# Side-chain edits to a minibinder against the RelE toxin

The target was the addiction module toxin RelE from Frankiaceae, possibly a single domain of it. Its site combined hydrophobic side chains from helices and a strand with several charged residues.

Target sequence: MIVDWTGEFDRWLTRAEDQGGRLLAVVVALLQALAELPARPTEESATFKRVRQARRHELWRVAHPFEPDVAVRIICWFPEDDRVVLALIGFDKKPIGDVFYASASARGEALVDAWLRRQEGGAQ

Starting minibinder, 67 residues: LNITLAAVDDPEGRRFIIGEVRKEIARLEAANARNAARGDDRRYEYNERKIILLRLILRLLEKEEAQ

In silico complex, binder last:
């Protein structure tokens, strides 16, 4: 897959760079996992799960399933071009239940809306 | 190119991966010189998008190596 990302995700990457170490290693591994996707996921796995709180856009999260010391998640979305995945948000703290994903889904959906507006603006 | 957490987490593994990423970028750039010369815009754009991700990965790894 072609991996693209938002400005918000890029700023988060800058913080991950400044921390370095295991956090950075997990981030690189997750970006590679996105790039290795042959297509949009059709079923969940330990690595790829749906963000069930997202009602307007189909959001996914990618995580390293077996890294107990680093709780990195990347929220992503698949445009209608099935060859592309958009990284929206990264976070590096273990999420606590539905409250966290309600907030992440709201922000993620806003980022998708902004991306789509830029596409429509270019078409006008 | 296969980038694993174990390879990136180790200083020697990280240096090896930096080298492999640089080689892959160079390979794709050479292929794109040929694609540009023959007007193959589709393959050119596909490779450009892969290079963009590889350059991001390279930037992340090189910053960590410098520390």
């Amino acid at each position: 897959m072609i991996v693209d990302w938002t400005g918000e995700f890029d700023r988060w990457l800058t913080r991950a760079e400044d921390q370095g170490g295991r956090l950075l290693a997990v981030v690189v591994a997750l970006l590679q996992a996105l790039a290795e996707l042959p297509a949009r996921p059709t079923e969940e796995s330990a690595t790829f799960k749906r963000v069930r709180q997202a009602r307007r856009h189909e959001l996914w999260r990618v995580a390293h399933p077996f890294e107990p010391d680093v709780a990195v998640r990347i929220i992503c979305w698949f445009p209608e071009d099935d060859r592309v995945v958009l990284a929206l948000i990264g976070f590096d703290k273990k999420p606590i239940g539905d409250v966290f994903y309600a907030s992440a889904s709201a922000r993620g959906e806003a980022l998708v809306d902004a991306w789509l507006r830029r596409q429509e603006g270019g078409a006008q | 190119l296969n980038i694993t957490l174990a390879a990136v987490d180790d200083p020697e593994g990280r240096r090896f991966i930096i080298g492999e990423v640089r080689k892959e970028i160079a390979r794709l750039e050479a292929a794109n010189a040929r694609n540009a010369a023959r007007g193959d815009d589709r393959r050119y754009e596909y490779n450009e998008r892969k290079i963009i991700l590889l350059r991001l990965i390279l930037r992340l790894l090189e910053k960590e190596e410098a520390q």

The binder's third helix lay along target Ile2, Trp5, Leu13, Leu24, Val28 and Leu31, while its first helix met the area around target Ala25. All structures and binding effects were computed predictions, not measurements. Each design was made from the running best, initially the starting binder, and compared with it.

## Design 1: Leu5→Glu and Leu60→Ile

Binder Leu5, in the first helix, touched target Ala25, Val26, His64 and Glu67, and Leu60, in the third, touched target Leu24 and Val28. Replacing them with glutamate and isoleucine ranked worse, and the starting binder was retained. No reliable pose emerged. A negative charge near target Glu67 may have been unfavorable, but this design did not separate the edits.

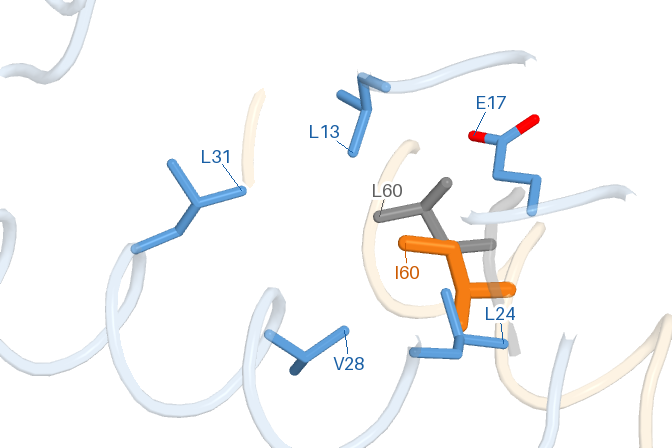
Leu60→Ile beside target Leu13, Leu24 and Val28, with the old side chain gray, the new one orange and target residues blue. Each close-up shows one of several predicted models, with close polar atoms joined by dashes; the text counts only contacts that most of the models share.

## Design 2: Asp9→Lys and Ile57→Met

In the binder's first helix, Asp9 formed a salt bridge with target Arg22; in its third, Ile57 only grazed target Val28 and Gln32. With lysine and methionine there, the design came out far ahead in the prediction and became the running best.

Lys9 paired with target Glu67, and Met57 packed against target Val28, Leu31 and Gln32. Binder Leu61 and Lys63 also reached target Val28 and Leu24, respectively, and binder Glu64 hydrogen-bonded to the backbone of target Ala25. Both the charge reversal and methionine's longer reach may have contributed.

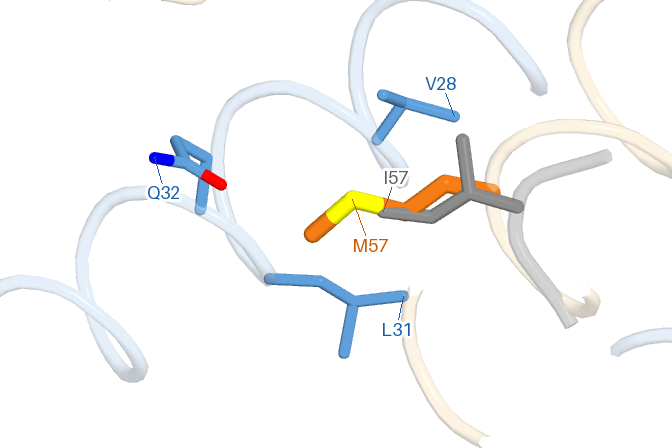
Ile57→Met with target Val28, Leu31 and Gln32.

## Design 3: Leu53→Phe

Phenylalanine replaced binder Leu53, a third-helix residue resting on target Val3 and Leu31. The predicted effect was positive, and the edit was carried forward. The ring kept those contacts and added target Trp5 and Ala35. Fuller hydrophobic packing probably outweighed the loss of the hydrogen bond from binder Glu64.

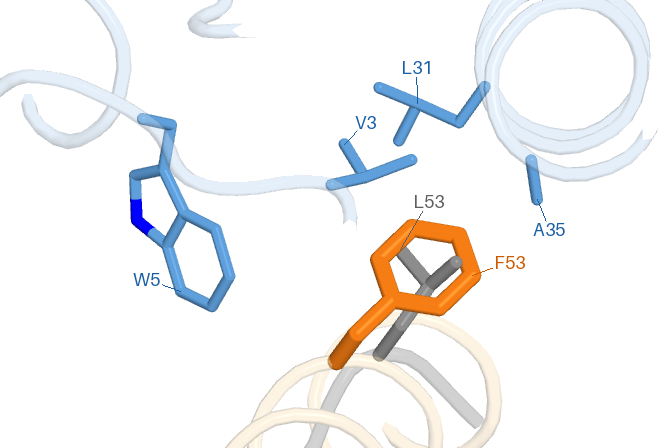
Leu53→Phe among target Val3, Trp5, Leu31 and Ala35.

## Design 4: Ile3→Met

Ile3, which lay against target Gln32 from the binder's opening loop, became methionine. The ranking was essentially unchanged, and the edit was not kept. Methionine met the same glutamine, so its extra length apparently added little.

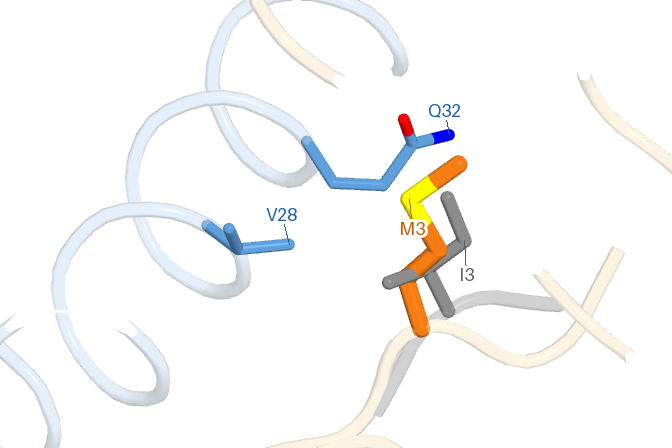
Ile3→Met near target Val28 and Gln32.

## Design 5: Ile3→Phe and Leu60→Ala

These edits enlarged binder Ile3, next to target Gln32, and shortened binder Leu60, which now touched target Glu17 and Val28. The calculation strongly disfavored the pair, and both were dropped. The binder could not be placed with confidence. Alanine may have left a gap in the packing, or the ring may have fitted poorly in the loop.

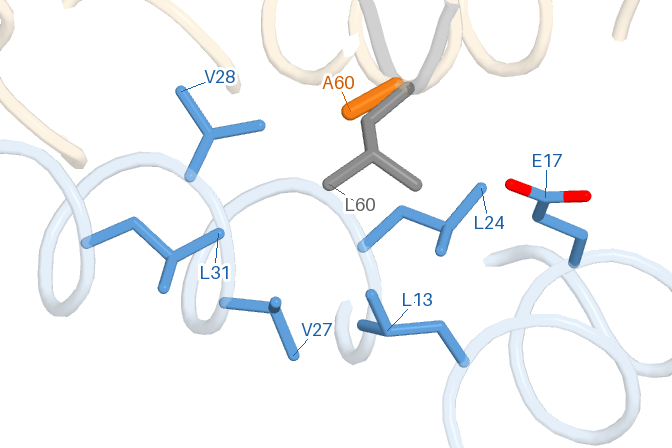
Leu60→Ala, laid onto the earlier pose, with target Glu17, Leu24 and Val28.

## Design 6: Lys9→Arg

In the model of the running best, binder Lys9 only brushed target Ala25 and Glu67. Arginine in its place ranked better and was adopted. It formed a salt bridge with target Glu67, suggesting that its longer side chain and broad charged group reached the carboxylate more consistently than lysine did.

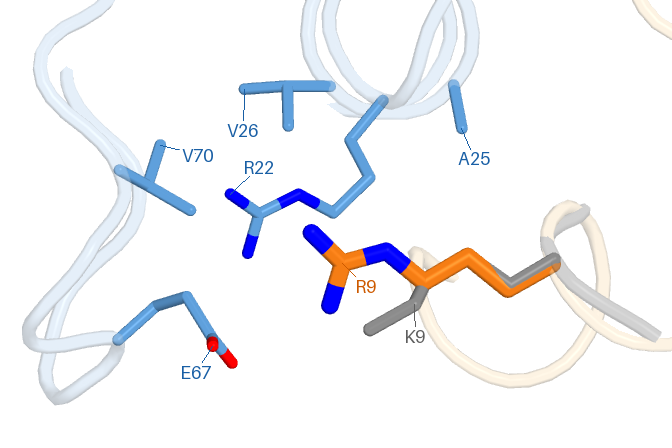
Lys9→Arg with target Arg22, Ala25 and Glu67.

## Design 7: Leu1→Asn and Phe53→His

More polar residues replaced the binder's terminal Leu1, in marginal contact with target Gln32, and its Phe53, seated against target Val3, Leu31 and Ala35. The design fell far behind in the prediction and was set aside. It gave no dependable pose. Histidine plausibly suited the hydrophobic patch poorly, although an effect of Asn1 could not be excluded.

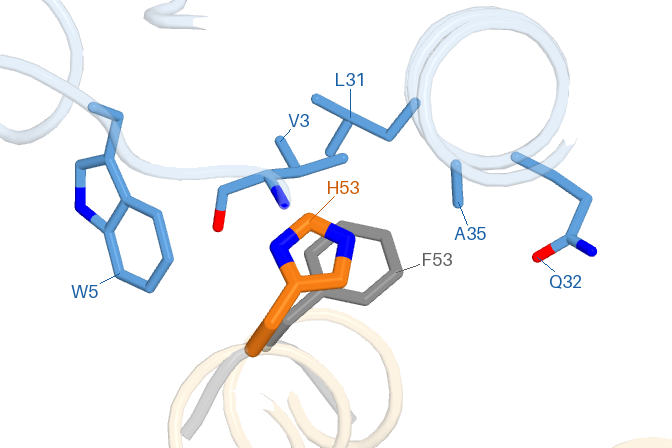
Phe53→His, overlaid on the earlier pose, with target Val3, Leu31 and Ala35.

## Design 8: Phe53→Trp

Binder Phe53, on target Val3, Leu31 and Ala35, was exchanged for the larger tryptophan. This ranked far worse, so phenylalanine stayed.

Trp53 touched the same residues, but binder Met57 lost target Leu31 and Gln32, and binder Lys50 lost target Ile2. The bulkier ring probably displaced its neighbors along the third helix, a cost that new contacts from binder Leu1, Val8 and Arg9 did not appear to offset.

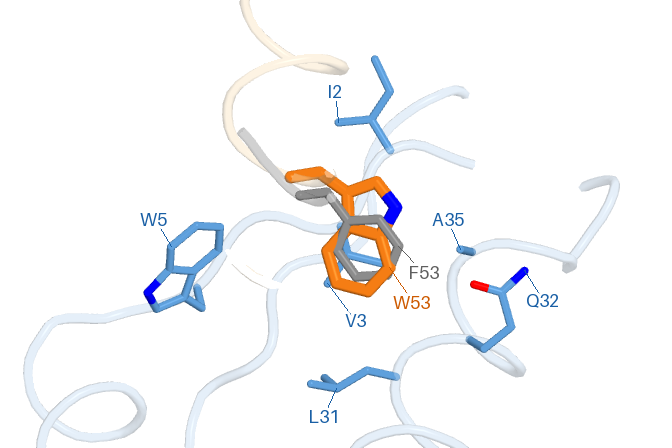
Phe53→Trp among target Val3, Trp5, Leu31 and Ala35.

## Design 9: Lys63→Val and Gln67→Asp

Late in the third helix, binder Lys63 lay against target Glu17 and Leu24. The binder's terminal Gln67 touched target Gly20 and hydrogen-bonded to the backbone of target Gly21. Changing them to valine and aspartate had a negative predicted effect, and neither edit was kept.

Val63 retained both partners and binder Arg59 added packing against target Glu17, but Asp67 made no stable contact. Losing the terminal hydrogen bond, or a positive charge near target Glu17, could explain the result.

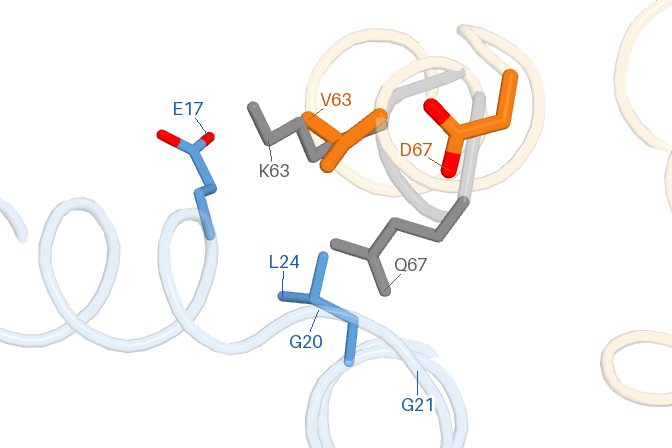
Lys63→Val and Gln67→Asp with target Glu17, Gly20, Gly21 and Leu24.

## Design 10: Arg49→Trp and Leu56→Tyr

Aromatic residues entered the binder's third helix in place of Arg49, which touched target Ile2, and Leu56, which touched target Trp5 and Leu13. The predicted effect was strongly negative, leaving the running best unchanged. Either ring might have crowded the interface, but no trustworthy pose was available to show this.

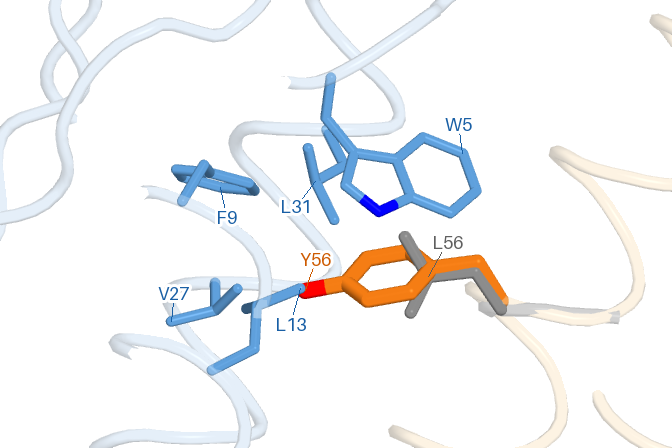
Leu56→Tyr, laid onto the earlier pose, with target Trp5, Phe9 and Leu13.

## Design 11: Arg9→Ile

Isoleucine replaced binder Arg9, the salt-bridge partner of target Glu67. The edit was disfavored by the calculation and discarded. Ile9 made only glancing contact with target Arg22 and Ala25, and binder Lys50 lost target Ile2. Binder Leu1, Leu60 and Glu64 gained contacts, but these seemingly did not make up for the missing charge pair.

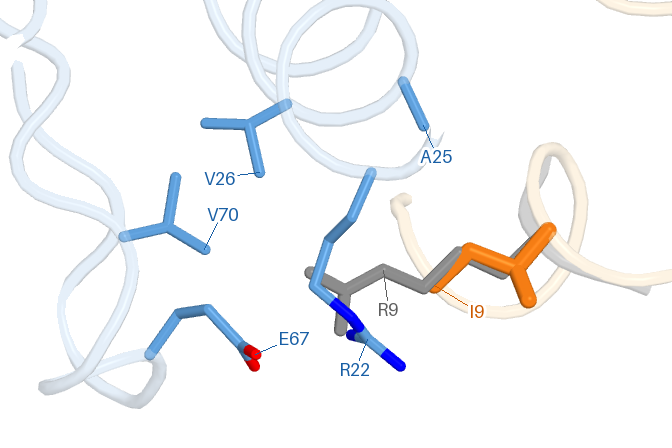
Arg9→Ile near target Arg22, Ala25 and Glu67.

## Design 12: Arg59→Lys and Glu64→Ile

In the binder's third helix, Arg59 formed salt bridges with target Asp10 and Glu17, while Glu64 scarcely reached target Gly21, Leu24 and Ala25. The design carrying lysine and isoleucine came out ahead in the prediction and became the running best.

Lys59 kept only the bridge to target Glu17, whereas Ile64 settled against target Gly21, Leu24 and Ala25. Matching that nonpolar surface with a nonpolar side chain was a plausible benefit, though neither edit was tested alone.

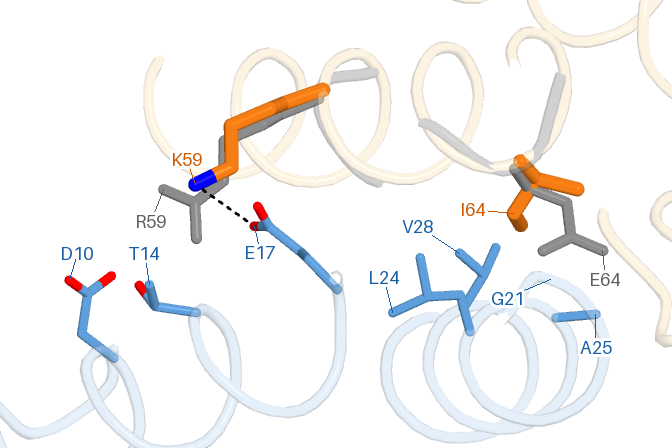
Arg59→Lys and Glu64→Ile with target Asp10, Glu17, Gly21, Leu24 and Ala25.

## Design 13: Met57→Trp

Binder Met57, which spanned target Val28, Leu31 and Gln32, became tryptophan. The design ranked far worse and was not carried forward.

Trp57 kept those partners and hydrogen-bonded to the backbone of target Val28, and binder Val8, Arg9 and Tyr46 gained contacts. However, the salt bridge to target Glu67 disappeared, binder Lys63 lost target Glu17, and binder Ile64 lost target Gly21. The rigid ring may have shifted the binder into a poorer overall fit.

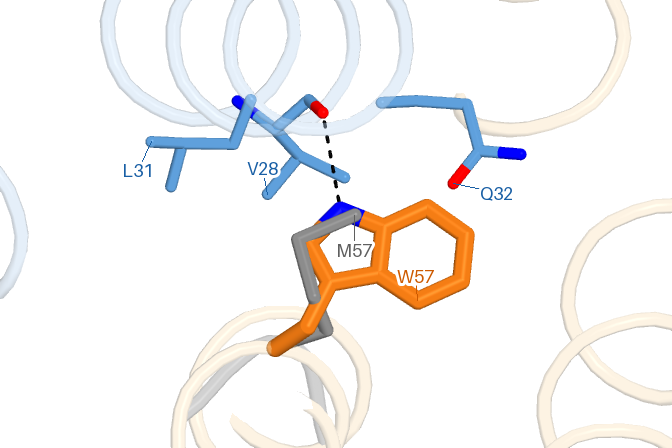
Met57→Trp beside target Val28, Leu31 and Gln32.

## Design 14: Tyr46→Phe and Phe53→Gly

One edit removed the hydroxyl of binder Tyr46, a third-helix residue on target Ile2. The other removed the side chain of binder Phe53, which contacted target Val3, Trp5, Leu31 and Ala35. Together they came out far behind in the prediction and were dropped.

Phe46 still met target Ile2, but Gly53 hardly touched target Val3 and Trp5. Lost packing and glycine's tendency to destabilize helices were likely causes, although the edits were not separated.

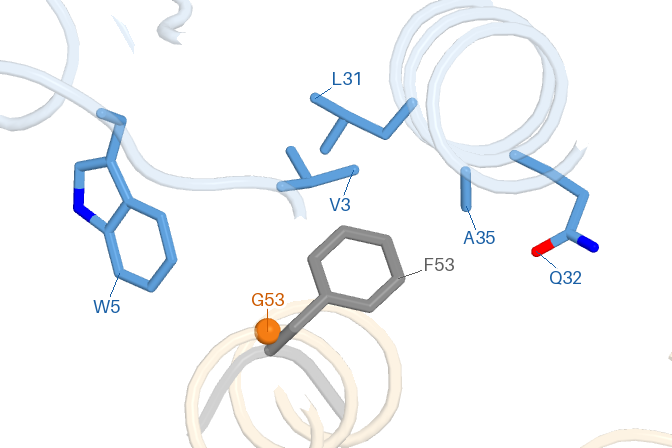
Phe53→Gly with target Val3, Trp5, Leu31 and Ala35.

## Design 15: Leu56→Ile

Binder Leu56, against target Trp5 and Leu13, was changed to its isomer isoleucine. The calculation disfavored this edit, and leucine remained. Ile56 kept target Trp5 but lost target Leu13, perhaps because it branches closer to the backbone. Binder Leu60 picked up that leucine and binder Arg49 formed a salt bridge with target Asp4, apparently without compensating.

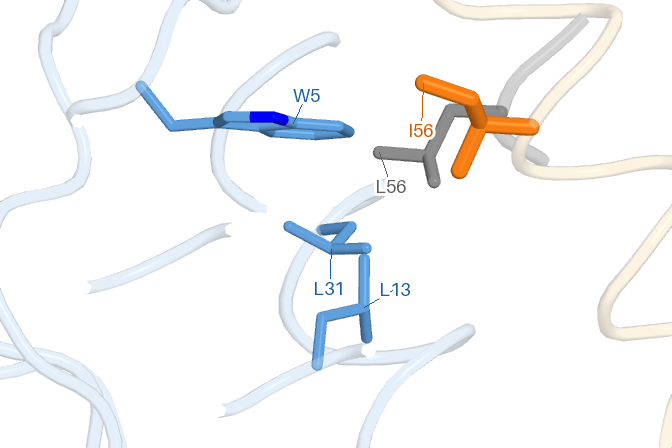
Leu56→Ile with target Trp5, Leu13 and Leu31.

## Design 16: Leu60→Ile

The same exchange was made at binder Leu60, which touched target Glu17 and Val28. It came out about level in the prediction and was not adopted. Ile60 contacted target Leu13, Leu24 and Val28, presumably an equivalent fit. This tolerance pointed to Leu5→Glu as the likelier liability in design 1, although the surrounding sequence differed.

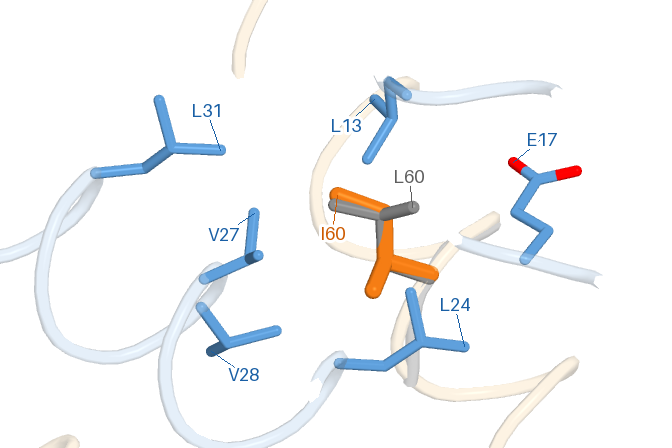
Leu60→Ile among target Leu13, Glu17, Leu24 and Val28.

## The overall best design and what the predictions favor

Design 12 was the overall best and ranked far better than the start, with a confidently predicted interface. Its net edits were Asp9→Arg, Leu53→Phe, Ile57→Met, Arg59→Lys and Glu64→Ile.

Final sequence: LNITLAAVRDPEGRRFIIGEVRKEIARLEAANARNAARGDDRRYEYNERKIIFLRLMLKLLEKIEAQ

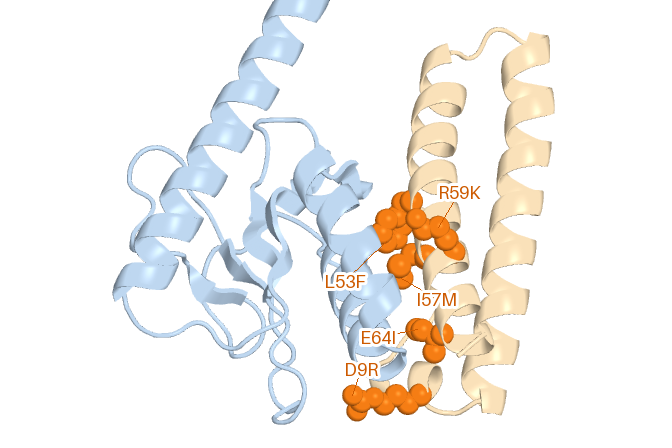
The final complex, with the target pale blue, the binder pale orange and side chains that differ from the start as orange spheres.

The predictions favored a closely fitted hydrophobic face on the binder's third helix. Phenylalanine at position 53 suited target Val3, Trp5, Leu31 and Ala35, leucine at 56 spanned target Trp5 and Leu13, and either leucine or isoleucine served at 60. Flexible methionine at 57 and isoleucine at 64 extended this face, each having entered alongside another edit.

Around that core, the calculation preferred arginine at binder position 9, paired with target Glu67 despite the like charge of target Arg22 nearby. The best design also retained a positive residue at 59 for target Glu17, and nonpolar Leu5 against target Ala25 and Val26.

The clearest things to avoid were tryptophan at binder position 53 or 57 and isoleucine at 9 or 56. Paired edits argued less directly against histidine or glycine at 53, alanine at 60, large rings at 49 and 56, and acidic residues at 5 or 67. Overall, the predictions favored side chains that filled the available space while leaving neighboring contacts intact.